Mutating an antibody Fv against an Mrr-like N-terminal domain protein

The target was a restriction system protein Mrr-like N-terminal domain-containing protein from Pseudomonadota.

Target sequence: MSVTRSDLTPWILTALNDLGGEAKIVTIAKHIWDKHENDLRSAGDLFYTWQYDMRWAAMKLRQSGKLAASDDTERGRWAIKK

Starting Fv, with VH and VL each numbered sequentially: VH: DVQLQESGPSLVKPSQTLSLTCSVTGDSITYNFWSWIRKFPGNRLEYMGYVDFFGGPSYNPSLKSRISITRDTSKNQYYLDLNSVTTEDTATYYCANIDYAYWGQGTLVTVSA VL: DIVLTQSPATLSVTPGNSVSLSCRASQSVDDFLHWYQQKSHESPRLLIKFASTRASGIPSRFSGSGSGTDFTLSINSVETEDFGMYFCQQTDNPVVTFGGGTKLEIK

Backbone model:
Amino acid sequence: MSVTRSDLTPWILTALNDLGGEAKIVTIAKHIWDKHENDLRSAGDLFYTWQYDMRWAAMKLRQSGKLAASDDTERGRWAIKK
Amino acid sequence: DVQLQESGPSLVKPSQTLSLTCSVTGDSITYNFWSWIRKFPGNRLEYMGYVDFFGGPSYNPSLKSRISITRDTSKNQYYLDLNSVTTEDTATYYCANIDYAYWGQGTLVTVSA
Amino acid sequence: DIVLTQSPATLSVTPGNSVSLSCRASQSVDDFLHWYQQKSHESPRLLIKFASTRASGIPSRFSGSGSGTDFTLSINSVETEDFGMYFCQQTDNPVVTFGGGTKLEIK
């Protein structure tokens, strides 16, 4: 039942899909919180670290080509790579 | 095109508060996490803390009782306050974004009577 | 805290030769291990992120490998501008830590 930081990767992608493929980082974070608050509250240390871990998960998604590169989006936004 | 610049005093007396400013240009401070790092004599680097997307701080536990990191989004600046300094806090202080792709030039702060 | 141990502390090399620098973590950091170069009186420069990905603008003579606890930075055919300090850094834990550094100097 408990979630780990590896769950943030699919959560980011799901959030972006629900938000139209691109969104402000703060909007993505709110979407994850609204959908997964109970999961995060019961996840131990992840409850306190999830925003930090979300940032690093997004950077790995860019590295793997699943998110658009930073220079292909406006600042403060993440987007699924088309 | 993202640039960070530290500013503040170069000399602080023991027991005083060390206060530094990082001015960010080329990016909004609301778009990233922003951190403070220091380098001691002898080349040891220490992460001090960061401020998050919403202005919430996180601190290295070794400094938690003495450190404050805040920001002012209208000035696009974030700040370090380190209370009750001793000579052991003498170091070069850097600001940097969380993924450490952009660093300021560093400012040497000497704590001496 | 996660301790990063870098070896050797000092590495003397003739330009043109290749070198490898080691970073060992006290517990697994997955691939959240990054490498920096710092020359005298300069700020650190990101070389390698996520163990093996070169940062933008970094020459191909720099490469990184490893995962978990054992990591290596390799410099193929060292150039005179490469001399300086090299640090590893982990970001697996929000209490970010750095290694003690390796000084690369001319032989």

Every structure and effect on binding described here came from computation rather than experiment.

With VH D52E introduced into CDR-H2, binding was predicted to stay about the same. Aspartate and the longer glutamate both only grazed target Q51, so the mutation kept the charge without adding a contact. The starting Fv remained the best design so far.

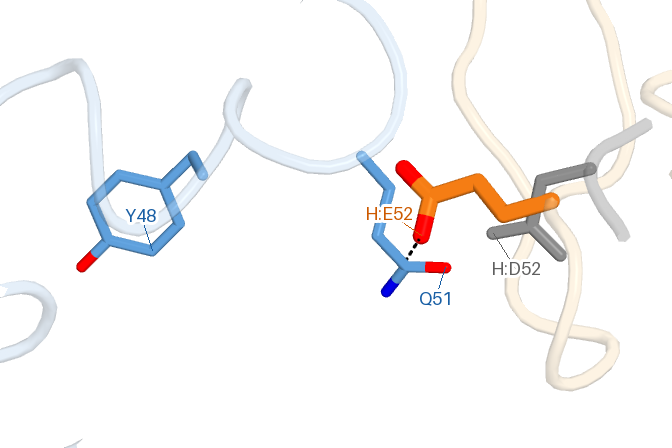
VH D52E is shown near target Y48 and Q51, with the old side chain gray, the new one orange and target residues blue. Here and below, any dashes link polar atoms that lie close in one sampled model; the text follows the consensus of the predictions, so the two can differ.

The modelled grip of the VH D52S variant loosened sharply. It could not be placed reliably on the target, a result that the aspartate's faint contact with target Q51 did not explain. Since glutamate had been tolerated, the negative charge may have mattered. The aspartate stayed.

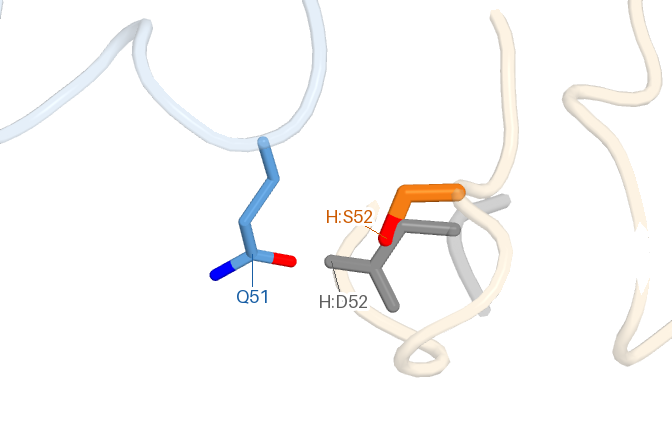
VH D52S is shown beside target Q51.

When the binder carried VH Y31S/VH I98L/VL T91S, its predicted affinity rose. VH Y31 had rested against target R75 and G76, and VH I98 against target Y52, but neither replacement made a lasting contact. VL S91 kept the backbone hydrogen bond to target Y52 and gave up the threonine's packing against target W56.

The Fv also shifted on the target. VH F33 now reached target R55, and VH D52 packed against and hydrogen-bonded to target Q51, while VH D27, N32 and D99 lost contacts with target R75, R55 and M59, respectively. The new side chains may have let the Fv settle into a better position, though no single mutation could be credited. This variant became the best design so far.

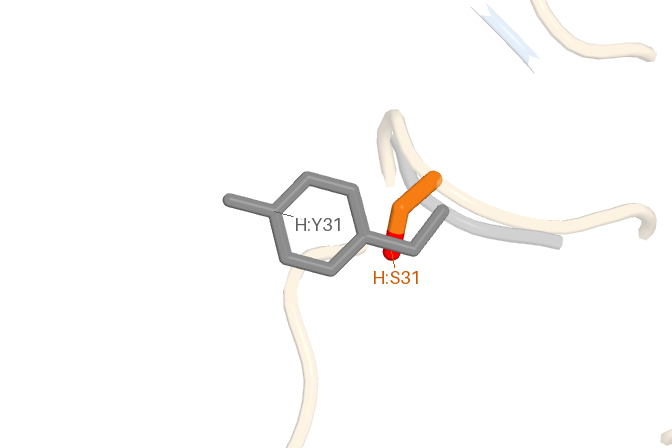
VH Y31S is shown with the old binder laid onto the new pose and no target residue close enough to draw.

Once VH S31E was introduced into that design, binding was predicted to improve. The serine in CDR-H1 had lacked a steady partner, whereas glutamate lay against target K24 and formed a salt bridge with it. Its greater reach and negative charge probably both suited the lysine. Elsewhere, VH F54 gained contact with target W33. The mutation was carried forward into the best design so far.

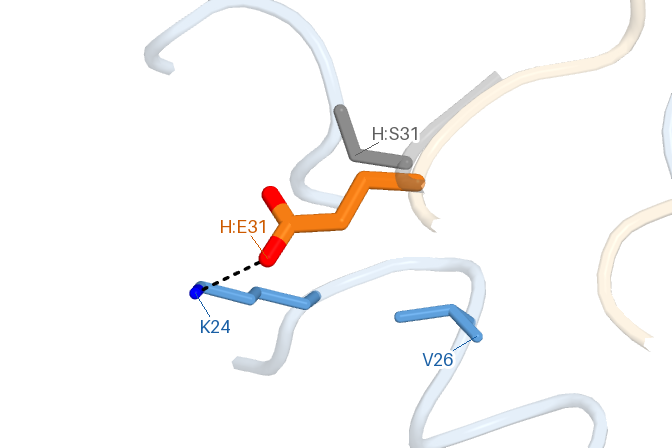
VH S31E is shown with target K24 and V26.

The computed grip of the VH F33E/VH D52T/VL S91W variant was far looser. VH F33 had packed against target Q51, Y52 and R55; glutamate kept Q51 and made a salt bridge to R55 but lost Y52. VH T52 touched target Q51 without the aspartate's hydrogen bond, and the bulky VL W91 only brushed target Y52, its backbone hydrogen bond gone. VL D31 and F32 also lost contacts with target Q63 and K60, respectively. The new salt bridge apparently could not repay these losses, and the variant was dropped.

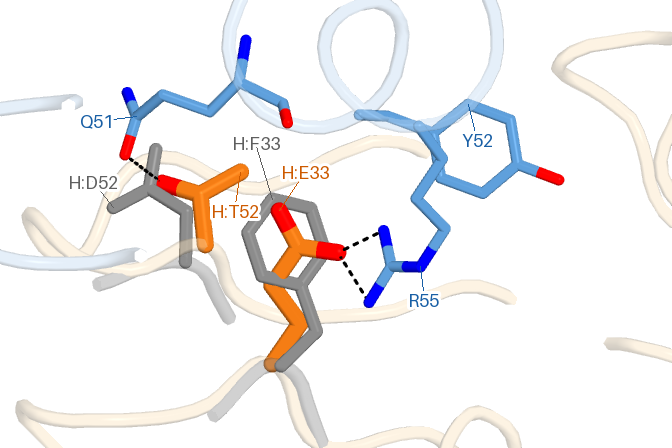
VH F33E and VH D52T are shown with target Q51, Y52 and R55.

With the binder carrying VH F33Q alone, predicted affinity fell. Glutamine still lay against target Q51 and R55 and added a hydrogen bond to the arginine, but it no longer met target Y52. This suggested that packing between aromatic rings was worth more here than an extra polar bond. Phenylalanine was retained.

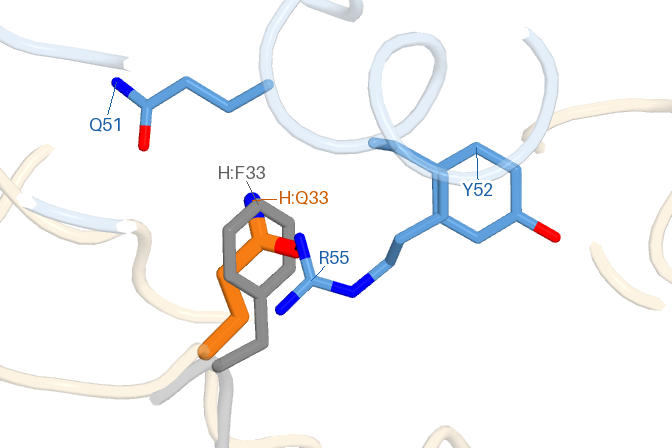
VH F33Q is shown with target Q51, Y52 and R55.

Introducing VL F50L into CDR-L2 was predicted to weaken binding. Both side chains rested on target M59, so the contacts did not explain the difference. A broad, flat ring may simply have covered the methionine better than a branched leucine. The mutation was not kept.

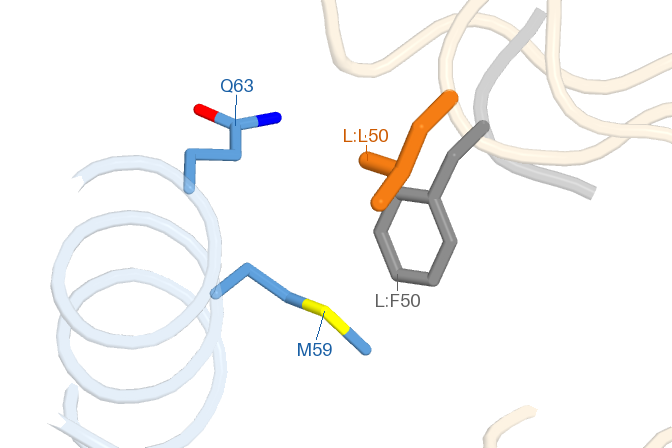
VL F50L is shown with target M59 and Q63.

The grip of the VH F33I/VH F53L/VH D99E variant was predicted to loosen greatly. VH I33 lost target Y52, and VH L53 kept target I25 and Q51 but not V26 and A29, which the phenylalanine had also covered. VH E99 preserved the salt bridge to target R55 and added contact with target M59. Although VH V2 and N32 picked up target R75 and R55, respectively, the salt bridge to target K24, the VH D52 hydrogen bond and the VH F54 contact with target W33 all disappeared. Losing aromatic surface was a plausible cause, but the mutations could not be judged separately, and none was kept.

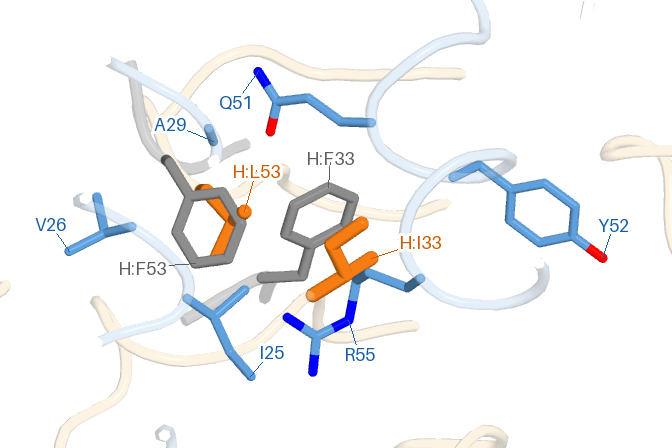
VH F53L and VH F33I are shown with target I25, V26, A29, Q51, Y52 and R55.

When the binder carried VH F33Q/VH F54Y/VL F32V, its computed affinity fell steeply. No reliable complex emerged, so only the old contacts offered clues. VH F54 had nestled among target A29, K30, W33, W50 and Q51, where an added hydroxyl might have fitted poorly. VL F32 had covered target W56, M59 and K60, a wide span for valine. VH F33Q alone had cost less, which implicated one or both of the other mutations. The best design so far was unchanged.

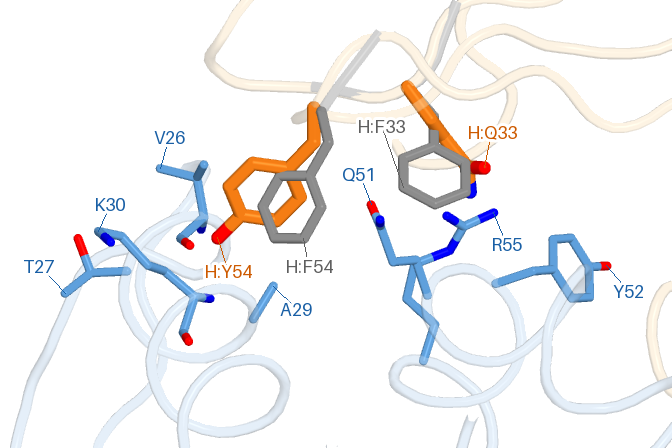
VH F54Y and VH F33Q are shown laid onto the earlier design's pose, near target residues including A29, K30, Q51, Y52 and R55.

With VH F33W introduced, binding was expected to weaken greatly. Tryptophan kept target Y52 and R55 but lost Q51, and VH F54 came away from target W33. An aromatic ring was therefore not sufficient; the larger indole may have disturbed the fit around it. Phenylalanine again stayed.

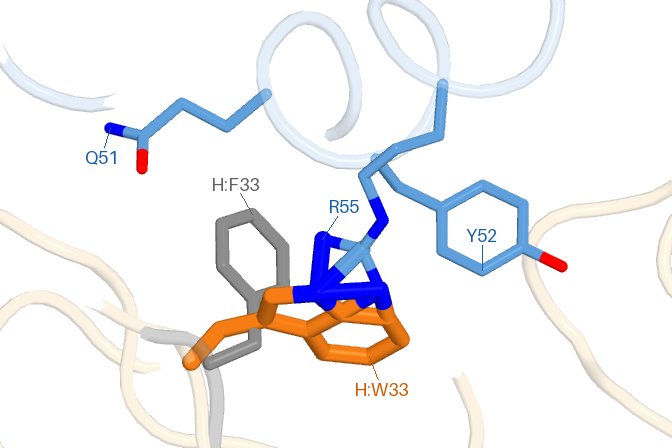
VH F33W is shown with target Q51, Y52 and R55.

The modelled grip of the VH F54V/VH D99E/VL F50W variant slackened severely. Valine held none of the contacts that VH F54 had made around target W33 and W50. VH E99 kept the salt bridge to target R55 and VL W50 still met target M59, while VL V96 lost target Y52. The missing ring at VH 54 was the likeliest cause, though it was not tested alone. The variant was set aside.

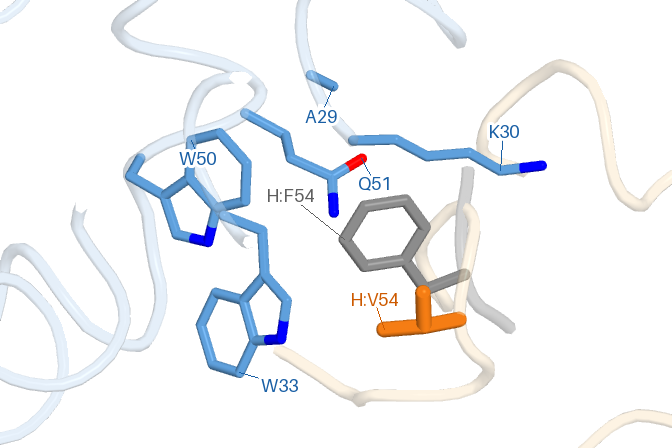
VH F54V is shown with target A29, K30, W33, W50 and Q51.

For a binder carrying VH D99Y, predicted affinity dropped sharply. This CDR-H3 aspartate had formed a salt bridge with target R55, and the tyrosine variant had no dependable placement on the target. The lost charge, the added bulk or both could have been responsible. Aspartate was retained.

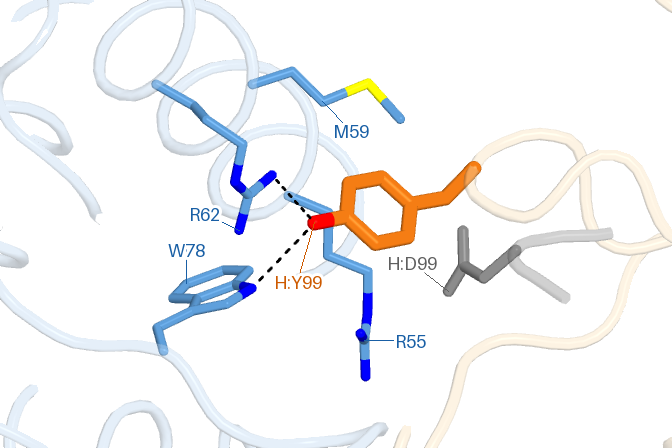
VH D99Y is shown with target R55, M59, R62 and W78.

Introducing VH F33I/VH F54L/VL N93I was predicted to weaken binding greatly, and it left the arrangement of the complex uncertain. VL N93 had only skimmed target Y52, whereas the two VH phenylalanines had packed extensively around target Q51. Aliphatic side chains, though hydrophobic, probably could not reproduce the shape of those rings, but a cost from the VL mutation could not be excluded. None was carried forward.

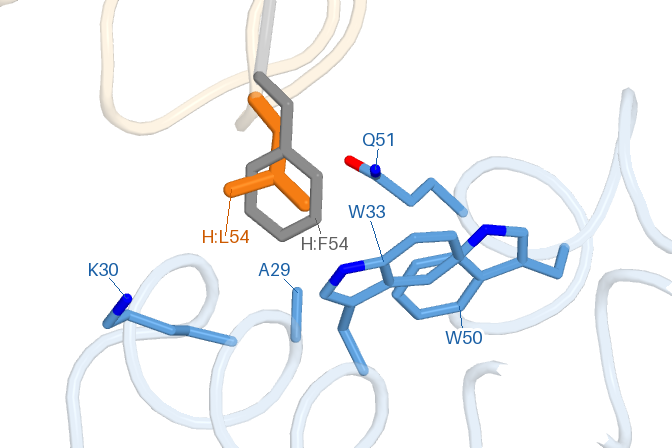
VH F54L is shown with target A29, K30, W33, W50 and Q51.

The computed grip of the VH E31K variant was much looser, and no trustworthy complex was obtained. The mutation replaced the salt-bridge partner of target K24 with another positive charge. Repulsion would fit the order seen at this position, with glutamate ahead of neutral serine and lysine faring badly. Glutamate stayed.

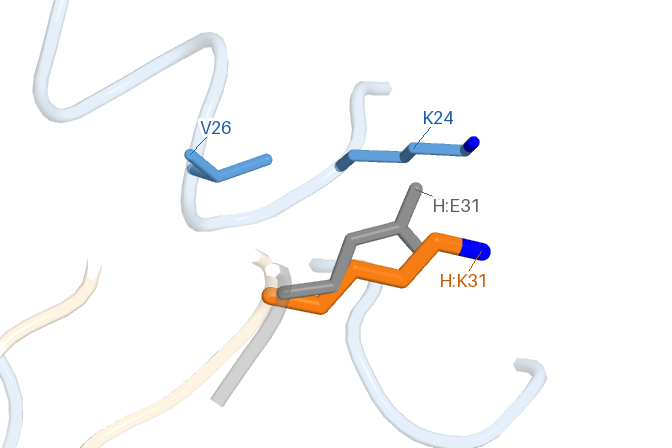
VH E31K is shown laid onto the earlier design's pose, with target K24 and V26.

When the binder carried VH S58F, its predicted affinity rose. The small CDR-H2 serine had scarcely reached target Y48, whereas phenylalanine packed against target T49. The ring probably extended the interface over surface that serine had left uncovered. This mutation was kept.

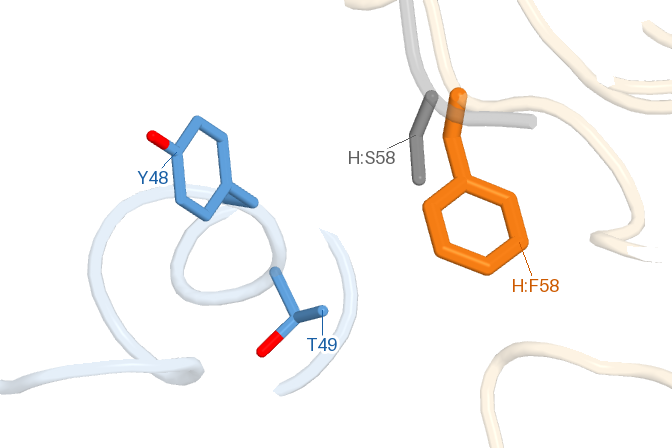
VH S58F is shown with target Y48 and T49.

The best design overall was thus VH Y31E/VH S58F/VH I98L/VL T91S relative to the start. It was predicted to bind far better than the starting Fv, and its interface was modelled with confidence.

Final Fv: VH: DVQLQESGPSLVKPSQTLSLTCSVTGDSITENFWSWIRKFPGNRLEYMGYVDFFGGPFYNPSLKSRISITRDTSKNQYYLDLNSVTTEDTATYYCANLDYAYWGQGTLVTVSA VL: DIVLTQSPATLSVTPGNSVSLSCRASQSVDDFLHWYQQKSHESPRLLIKFASTRASGIPSRFSGSGSGTDFTLSINSVETEDFGMYFCQQSDNPVVTFGGGTKLEIK

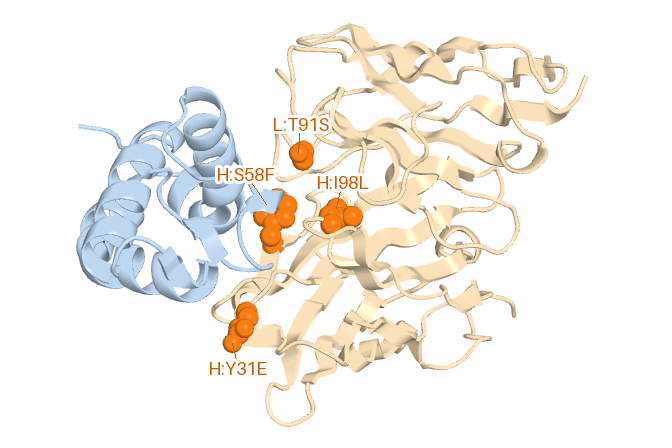
The whole final complex is shown with the target pale blue, the binder pale orange and the side chains that differ from the start as orange spheres.

Against this target, the predictions favored an interface built on phenylalanines: VH F33 against target Q51, Y52 and R55, VH F53 against target I25 and V26, VH F54 among target A29, K30, W33 and W50, and VH F58 against target T49. VL F32 and F50 covered the helical surface around target M59. Single mutations supported the choices at VH 33, VH 58 and VL 50, while the evidence for the others came from combined mutations.

Around these rings, the predictions favored acidic side chains facing basic ones, most clearly VH E31 with target K24 and VH D99 with target R55. VL D30 and D92 paired with target K60 and R5, respectively, but were never varied. An acid was also preferred at VH 52, and VH L98 and VL S91 were supported only as part of a group. The mutations to avoid were those that exchanged the interface phenylalanines for polar, aliphatic or larger aromatic side chains, even for a new hydrogen bond or salt bridge, and those that removed or reversed the negative charge at VH 31, 52 or 99.